Minibinder design against an MD-2-related lipid-recognition protein-like target

The target was an MD-2-related lipid-recognition protein-like sequence from Apocrita, the group of wasps, bees and ants.

Target sequence: MPSIPIPSPYLSGLSALVFSLTSYHLTPRHATRMTSSSILFFATILLTVNADVVQWKPCPTEPNTPSFCEINEVRVNPCKEAAQGKACNLKKGEDAKISFDFTPKFTSSKLESRAYWANQLVDLPLMGMKTDACKDGTACPINKDAKNTYTINLPISKKYPVRPFDVKWKLWNVEKEEEACCFIFQIKLVK

Starting binder, 65 residues: MKFSYIFDQMLDILEKEAGEEKFEEMDDLDKIKDYVKMKLAEGIEDEELKEFYAELLILILAFEQ

Structure prediction before any mutation:
Amino acid sequence: MPSIPIPSPYLSGLSALVFSLTSYHLTPRHATRMTSSSILFFATILLTVNADVVQWKPCPTEPNTPSFCEINEVRVNPCKEAAQGKACNLKKGEDAKISFDFTPKFTSSKLESRAYWANQLVDLPLMGMKTDACKDGTACPINKDAKNTYTINLPISKKYPVRPFDVKWKLWNVEKEEEACCFIFQIKLVK
Amino acid sequence: MKFSYIFDQMLDILEKEAGEEKFEEMDDLDKIKDYVKMKLAEGIEDEELKEFYAELLILILAFEQ
């Protein structure tokens, strides 16, 4: 049986989408269409990748405790380590930018936010950050089931020791403190 | 357990008690732990200072968990 030429203009080893074949001229409309579509899909995907997105975990809760907030994404800058799923190296004495998307199950016009050095014994508040989240973090009021973004600079004291730390972040309704968003992520303080 | 100080306050007190040069040398938690253990082993007459070092040691050990 004679082989029918297969137009595969996108077949470079770089992508299964390398159909760069001389058969391109036999079916240029197909090859051109496939090549253009594949390039657009890859470019779109690359543009949506965010290397500052960090791994996080929810705060421990008692069983059967209602959830008051969904954390959609957590971002830290600088954090080149996020691309490899590793804890951010944050230089002591410099600010880090923390941002997260959240969907609250409550409405509030009075929000407080704090970060904590977390361990199994105690959560100790980080000092030097601004804690009025409506003034310095997100637009208030926040509304039930509406996605919001919180962004703040976190000052890191030069006096902190070099080591990995768990950071707990909490954002809550001042008028009803159980209505809170809470997550934990790891950093490594460096010189 | 309730701590008398937050972490920043503990580090400020440690710097005052150890001196700035010694504090700068203790740039990781293991070095701070070794210093605190040494101070407690020497014996501390001031009860408030003894309680400070004991709390700091407890906190350091909690971070290592």

The site comprised target strand residues W117, A118, L124, P125, R163 and F165, along with loop residues including K92, N119 to V122, M127, S157, K159 to V162 and K191. Below, residues numbered up to 65 belong to the binder and all higher numbers to the target. Every structure and outcome here was a computed prediction, and none was measured in a laboratory. Each mutant was made from, and compared with, the parent, meaning the best design at that point.

1. E20K scored far below the starting design, and the mutant could not be placed reliably on the target. E20, in the binder's second helix, had no stable target contact, so the contacts did not explain the drop. Reversing its charge may have disturbed the binder's fold or its approach to a lysine-bearing site.

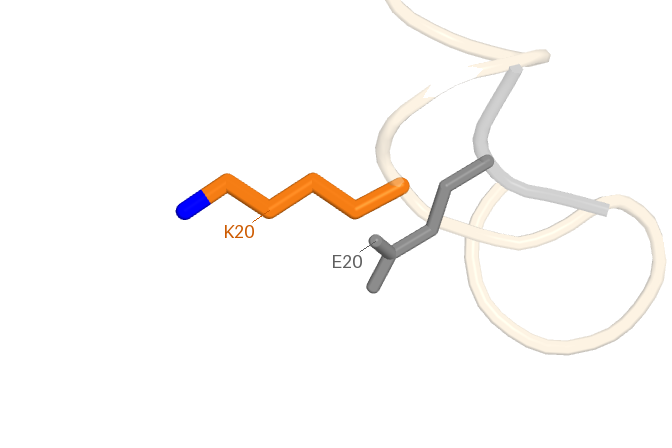
E20K, with no target residue near enough to draw; in the close-ups, old side chains are gray, new ones orange and target residues blue. Throughout, dashed lines are the polar contacts of just the one model drawn; the text counts only contacts that most of the models share.

2. Y5F, I32V and A62M together underperformed badly in silico, leaving the binding position uncertain. In the parent, Y5 only grazed target L124, I32 in the third helix rested on P161, and A62 in the fourth sat against N119 and L121. Methionine may have crowded that spot, but no single mutation could be blamed.

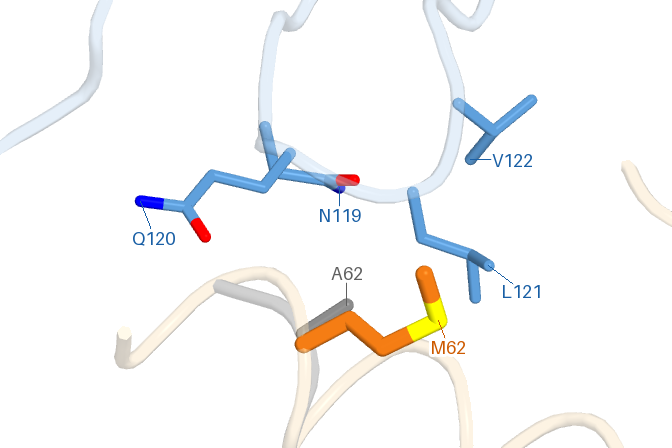
A62M overlaid on the parent's pose, beside target N119, Q120, L121 and V122.

3. With D27E, L56F and L61E, the modelled interaction got stronger, and this mutant became the parent. Like the aspartate before it, E27 in the binder's loop formed a salt bridge with target K191 and a backbone-to-backbone hydrogen bond with V162, though its packing against K191 lapsed. Fourth-helix positions 56 and 61 had no lasting target contact before or after, while F63 newly touched L124. The gain could not be assigned to one mutation.

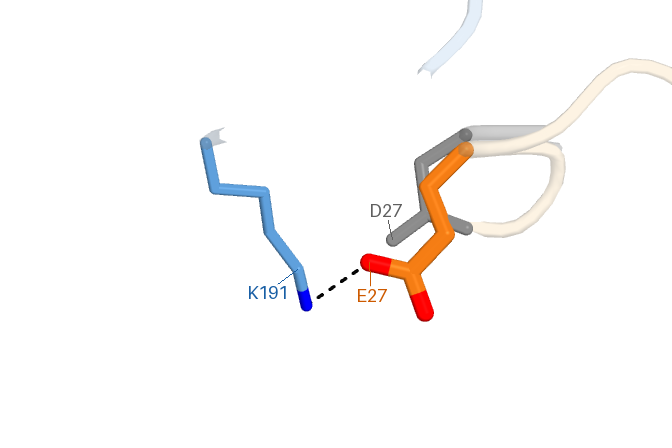
D27E beside target K191.

4. A62V made the modelled interaction much weaker. Valine kept alanine's contact with target L121 but lost N119, and binder I32 came away from P161. A branched side chain probably fitted poorly here and shifted the binder, consistent with the earlier methionine mutant.

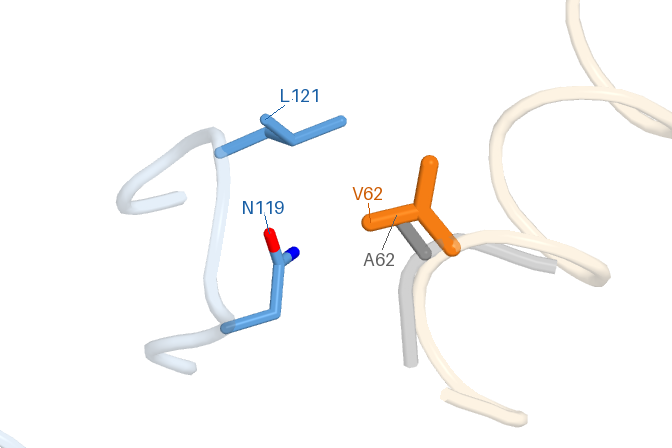
A62V beside target N119 and L121.

5. K50R scored about level with the parent and was not kept. Neither side chain at this fourth-helix position engaged the target consistently, and the positive charge was preserved.

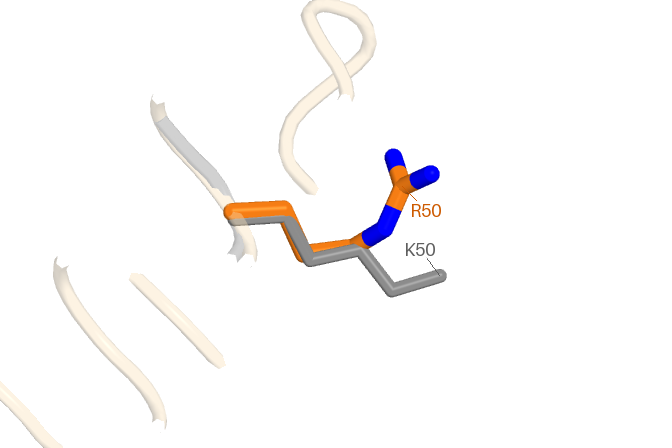
K50R, with no target residue within drawing range.

6. F7G fell far below the parent, with no dependable bound structure. From the first helix, F7 had lain against target W117, L124, Y160, P161 and F165, a largely aromatic, hydrophobic patch. Glycine presumably left that patch uncovered and may also have loosened the helix.

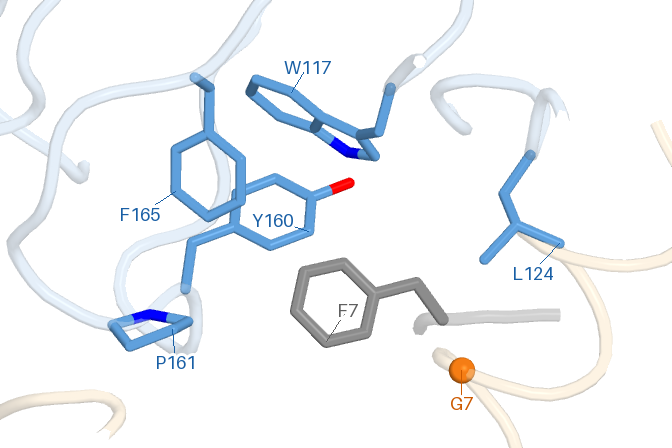
F7G overlaid on the parent's pose, with target W117, L124, Y160, P161 and F165.

7. Combining F3Y, I6T and F7L left the modelled interaction essentially unchanged, so the parent stayed. In the binder's N-terminal loop, Y3 kept target V122 but lost L121, and T6 kept M127 but lost P125. L7 retained only W117 and Y160, while E27 regained its packing against K191. Leucine apparently supplied enough hydrophobic bulk in this setting, although opposing effects could have cancelled out.

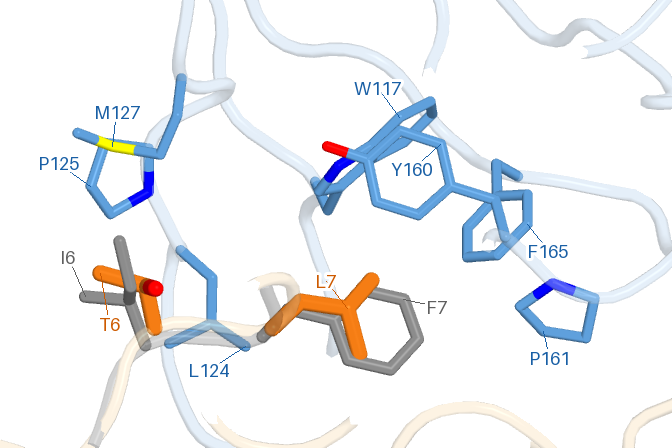
F7L and I6T among target W117, L124, P125, M127, Y160, P161 and F165.

8. S4R outperformed the parent in silico and was carried forward. Neither serine nor arginine at this loop position held a contact with the target, and binder F63 lost its contact with L124. The contacts offered no explanation for the gain.

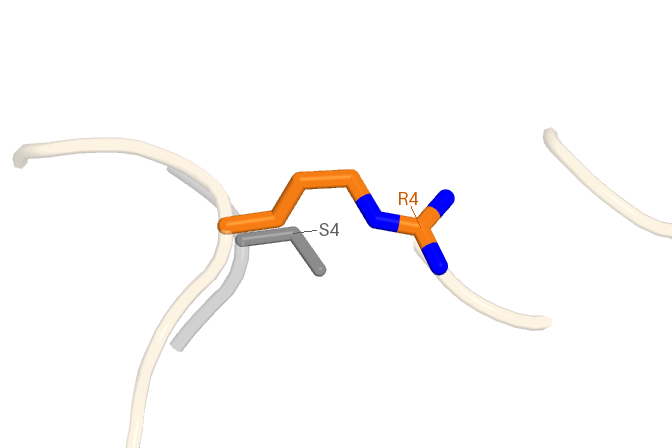
S4R, with no target residue close enough to show.

9. D8E scored below the parent. The longer acid in the first helix still lay against target M127 and Y160, but its hydrogen bond moved from Y160 to S157, and binder F7 picked up L124. Aspartate's shorter reach seemed better matched to Y160.

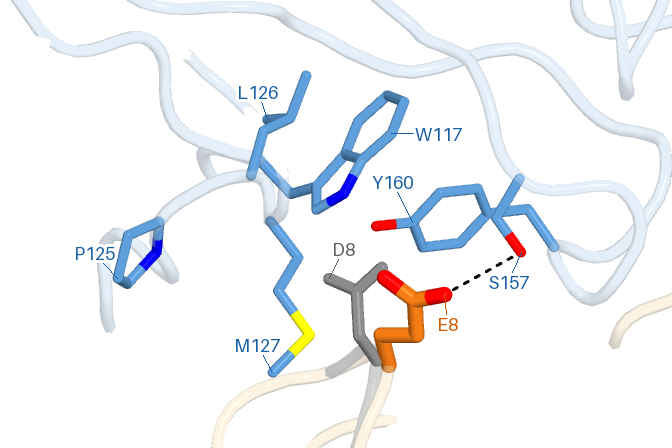
D8E with target W117, P125, L126, M127, S157 and Y160.

10. E15I weakened the modelled interaction sharply, and no convincing docked arrangement emerged. E15, in the first helix, had formed a salt bridge with target K159, which isoleucine cannot make. That charge pairing was probably important, even though binder D12 paired with the same lysine.

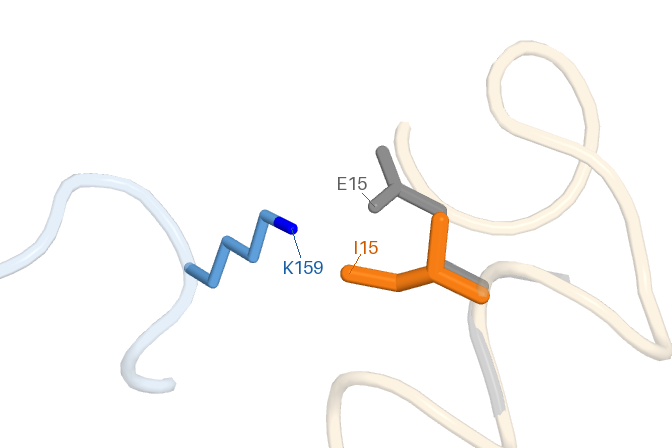
E15I overlaid on the parent's pose, beside target K159.

11. L11G, D12W and E27F together scored far below the parent, with the binder's placement unresolved. L11 had covered target K159, Y160 and P161 from the first helix, while D12 and E27 had formed salt bridges with K159 and K191. Losing hydrophobic bulk and both acids at once was a plausible cause, but their shares could not be separated.

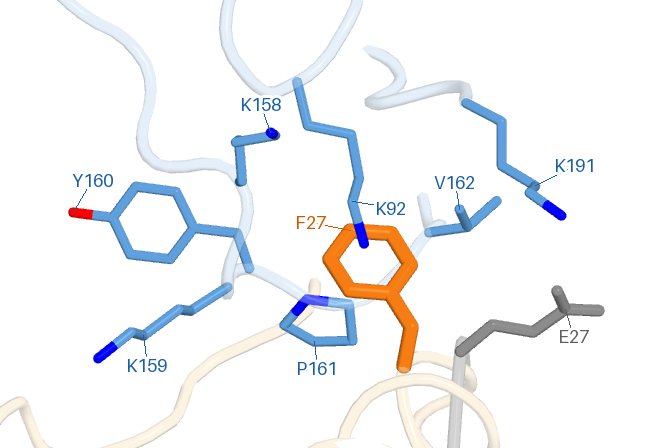
E27F overlaid on the parent's pose, with target K92, K158 to V162 and K191.

12. E27Q underperformed in silico. Glutamine kept the backbone hydrogen bond with target V162 but exchanged the K191 salt bridge for a hydrogen bond to K92. Binder F7 and F63 both gained contact with L124, without making up the difference. Since the two side chains are similar in size, the negative charge probably mattered.

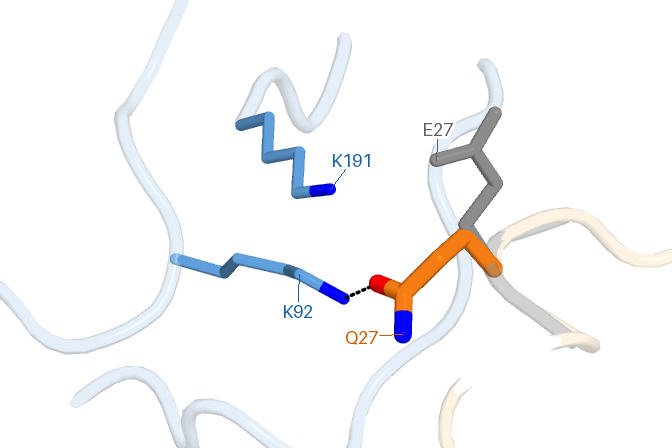
E27Q with target K92 and K191.

13. Under L11W, the modelled interaction got weaker, and the binder adopted a different pose. Whereas leucine had contacted target K159, Y160 and P161, tryptophan lay against L124, P125 and M127 and hydrogen-bonded to the P125 backbone. The indole was likely too large for leucine's place.

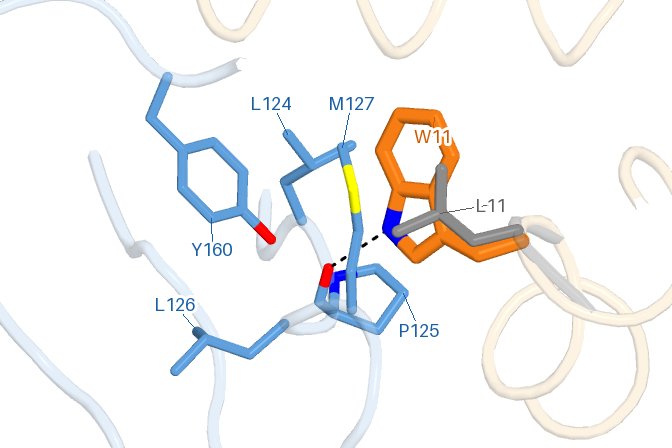
L11W with target L124, P125, L126, M127 and Y160, the parent overlaid on the mutant's pose.

14. The F23E, E27H and A62T mutant underperformed by a wide margin and yielded no trustworthy complex. It removed the second-helix phenylalanine that had leaned on target K159, took away the acid paired with K191, and put a branched residue beside N119 and L121. The last two changes echoed E27Q and A62V, so the importance of F23 remained unknown.

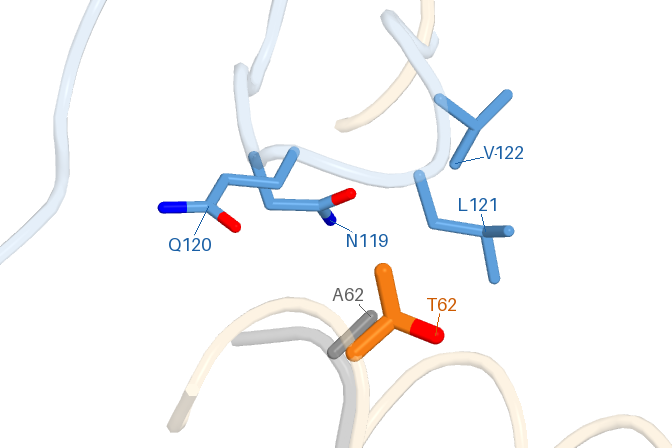
A62T overlaid on the parent's pose, beside target N119, Q120, L121 and V122.

15. I6T, this time alone, scored above the parent and replaced it. Threonine again kept target M127 and gave up P125. A smaller, more polar residue may have suited this loop position, though the contacts themselves did not account for the improvement.

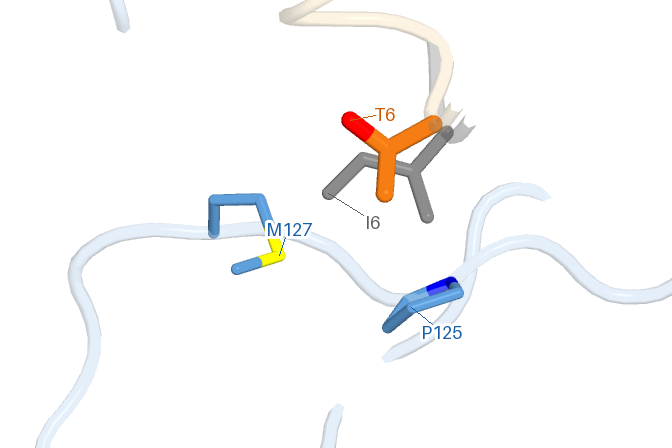
I6T beside target P125 and M127.

16. D8L, L11S and E15Y made the modelled interaction far weaker, and the binder found no well-defined position. These first-helix mutations removed the side chains that had hydrogen-bonded to target Y160, covered K159 to P161, and paired with the K159 charge. The result agreed with the single mutants at those positions without ranking them.

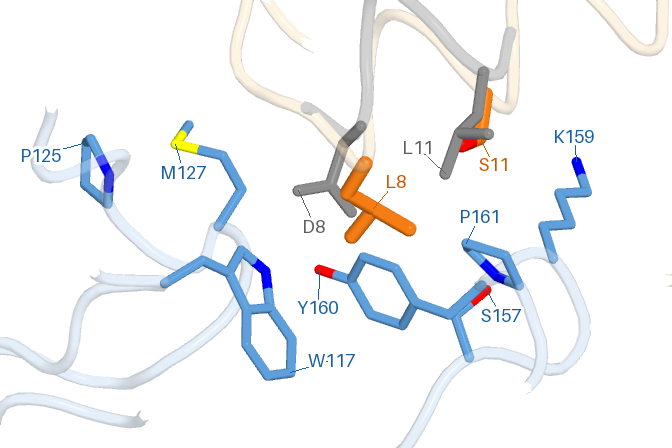
D8L and L11S with target W117, P125, M127, S157, K159, Y160 and P161.

17. F63A scored well below the parent, a large loss. Alanine near the end of the fourth helix kept target W117 and the backbone hydrogen bond to R163, but lost F165. Binder F7 also lost F165, and both L11 and I32 lost P161. The F63 ring therefore seemed to help seat the wider hydrophobic interface.

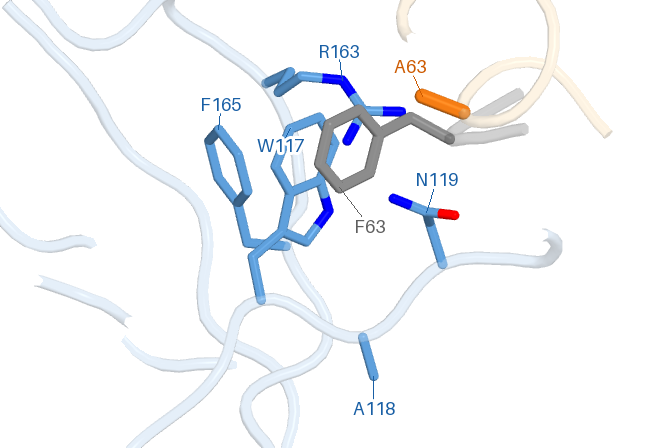
F63A with target W117, A118, N119, R163 and F165.

18. F7L, D8E and E27P together underperformed heavily in silico. L7 kept target W117, Y160 and F165 but lost P161, as did binder L11 and I32. E8 stayed against M127 and Y160 without the hydrogen bond, and P27 kept the V162 backbone bond but lost K191. Because F7L had been tolerated in another combination, the lost polar contacts were the likelier cause, though this was not isolated.

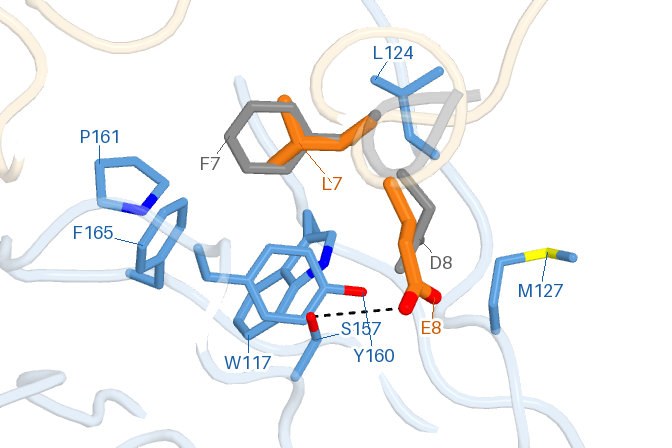
F7L and D8E with target W117, L124, M127, S157, Y160, P161 and F165.

The best design overall was mutant 15, carrying S4R, I6T, D27E, L56F and L61E. It scored far above the starting design, and its interface was predicted with confidence.

Final binder: MKFRYTFDQMLDILEKEAGEEKFEEMEDLDKIKDYVKMKLAEGIEDEELKEFYAEFLILIEAFEQ

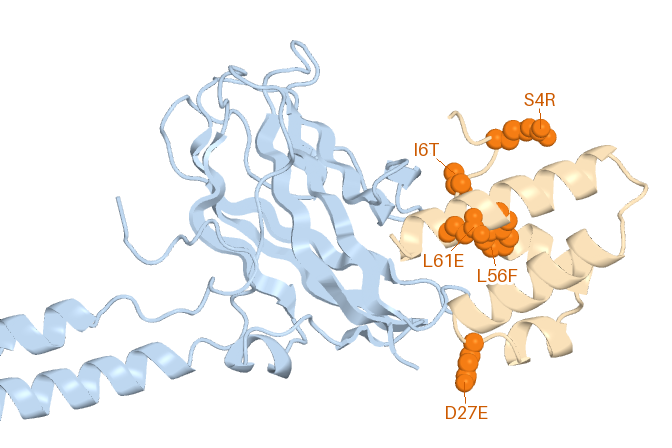
The whole final complex, with the target in pale blue, the binder in pale orange and side chains differing from the start as orange spheres.

The predictions favored hydrophobic cover for target W117, Y160, P161 and F165, supplied by binder F7, L11 and F63. Position 7 needed bulk, with leucine tolerated in one combination, position 11 preferred leucine to tryptophan, and position 63 preferred phenylalanine to alanine. Around that core, they favored acids: D8 hydrogen-bonding to Y160, E15 pairing with K159, and E27 pairing with K191 while its backbone bonded to V162. Alanine suited position 62, beside N119 and L121. Binder F3, D12, F23, L29, I32 and L59 also lined the interface but were never tested alone. R4 and T6 were each favored, for reasons the contacts did not reveal.

The predictions argued against stripping the side chains at 7 or 63, enlarging those at 8, 11 or 62, neutralizing the acids at 15 or 27, and reversing the charge at 20, even though that residue made no stable contact with the target.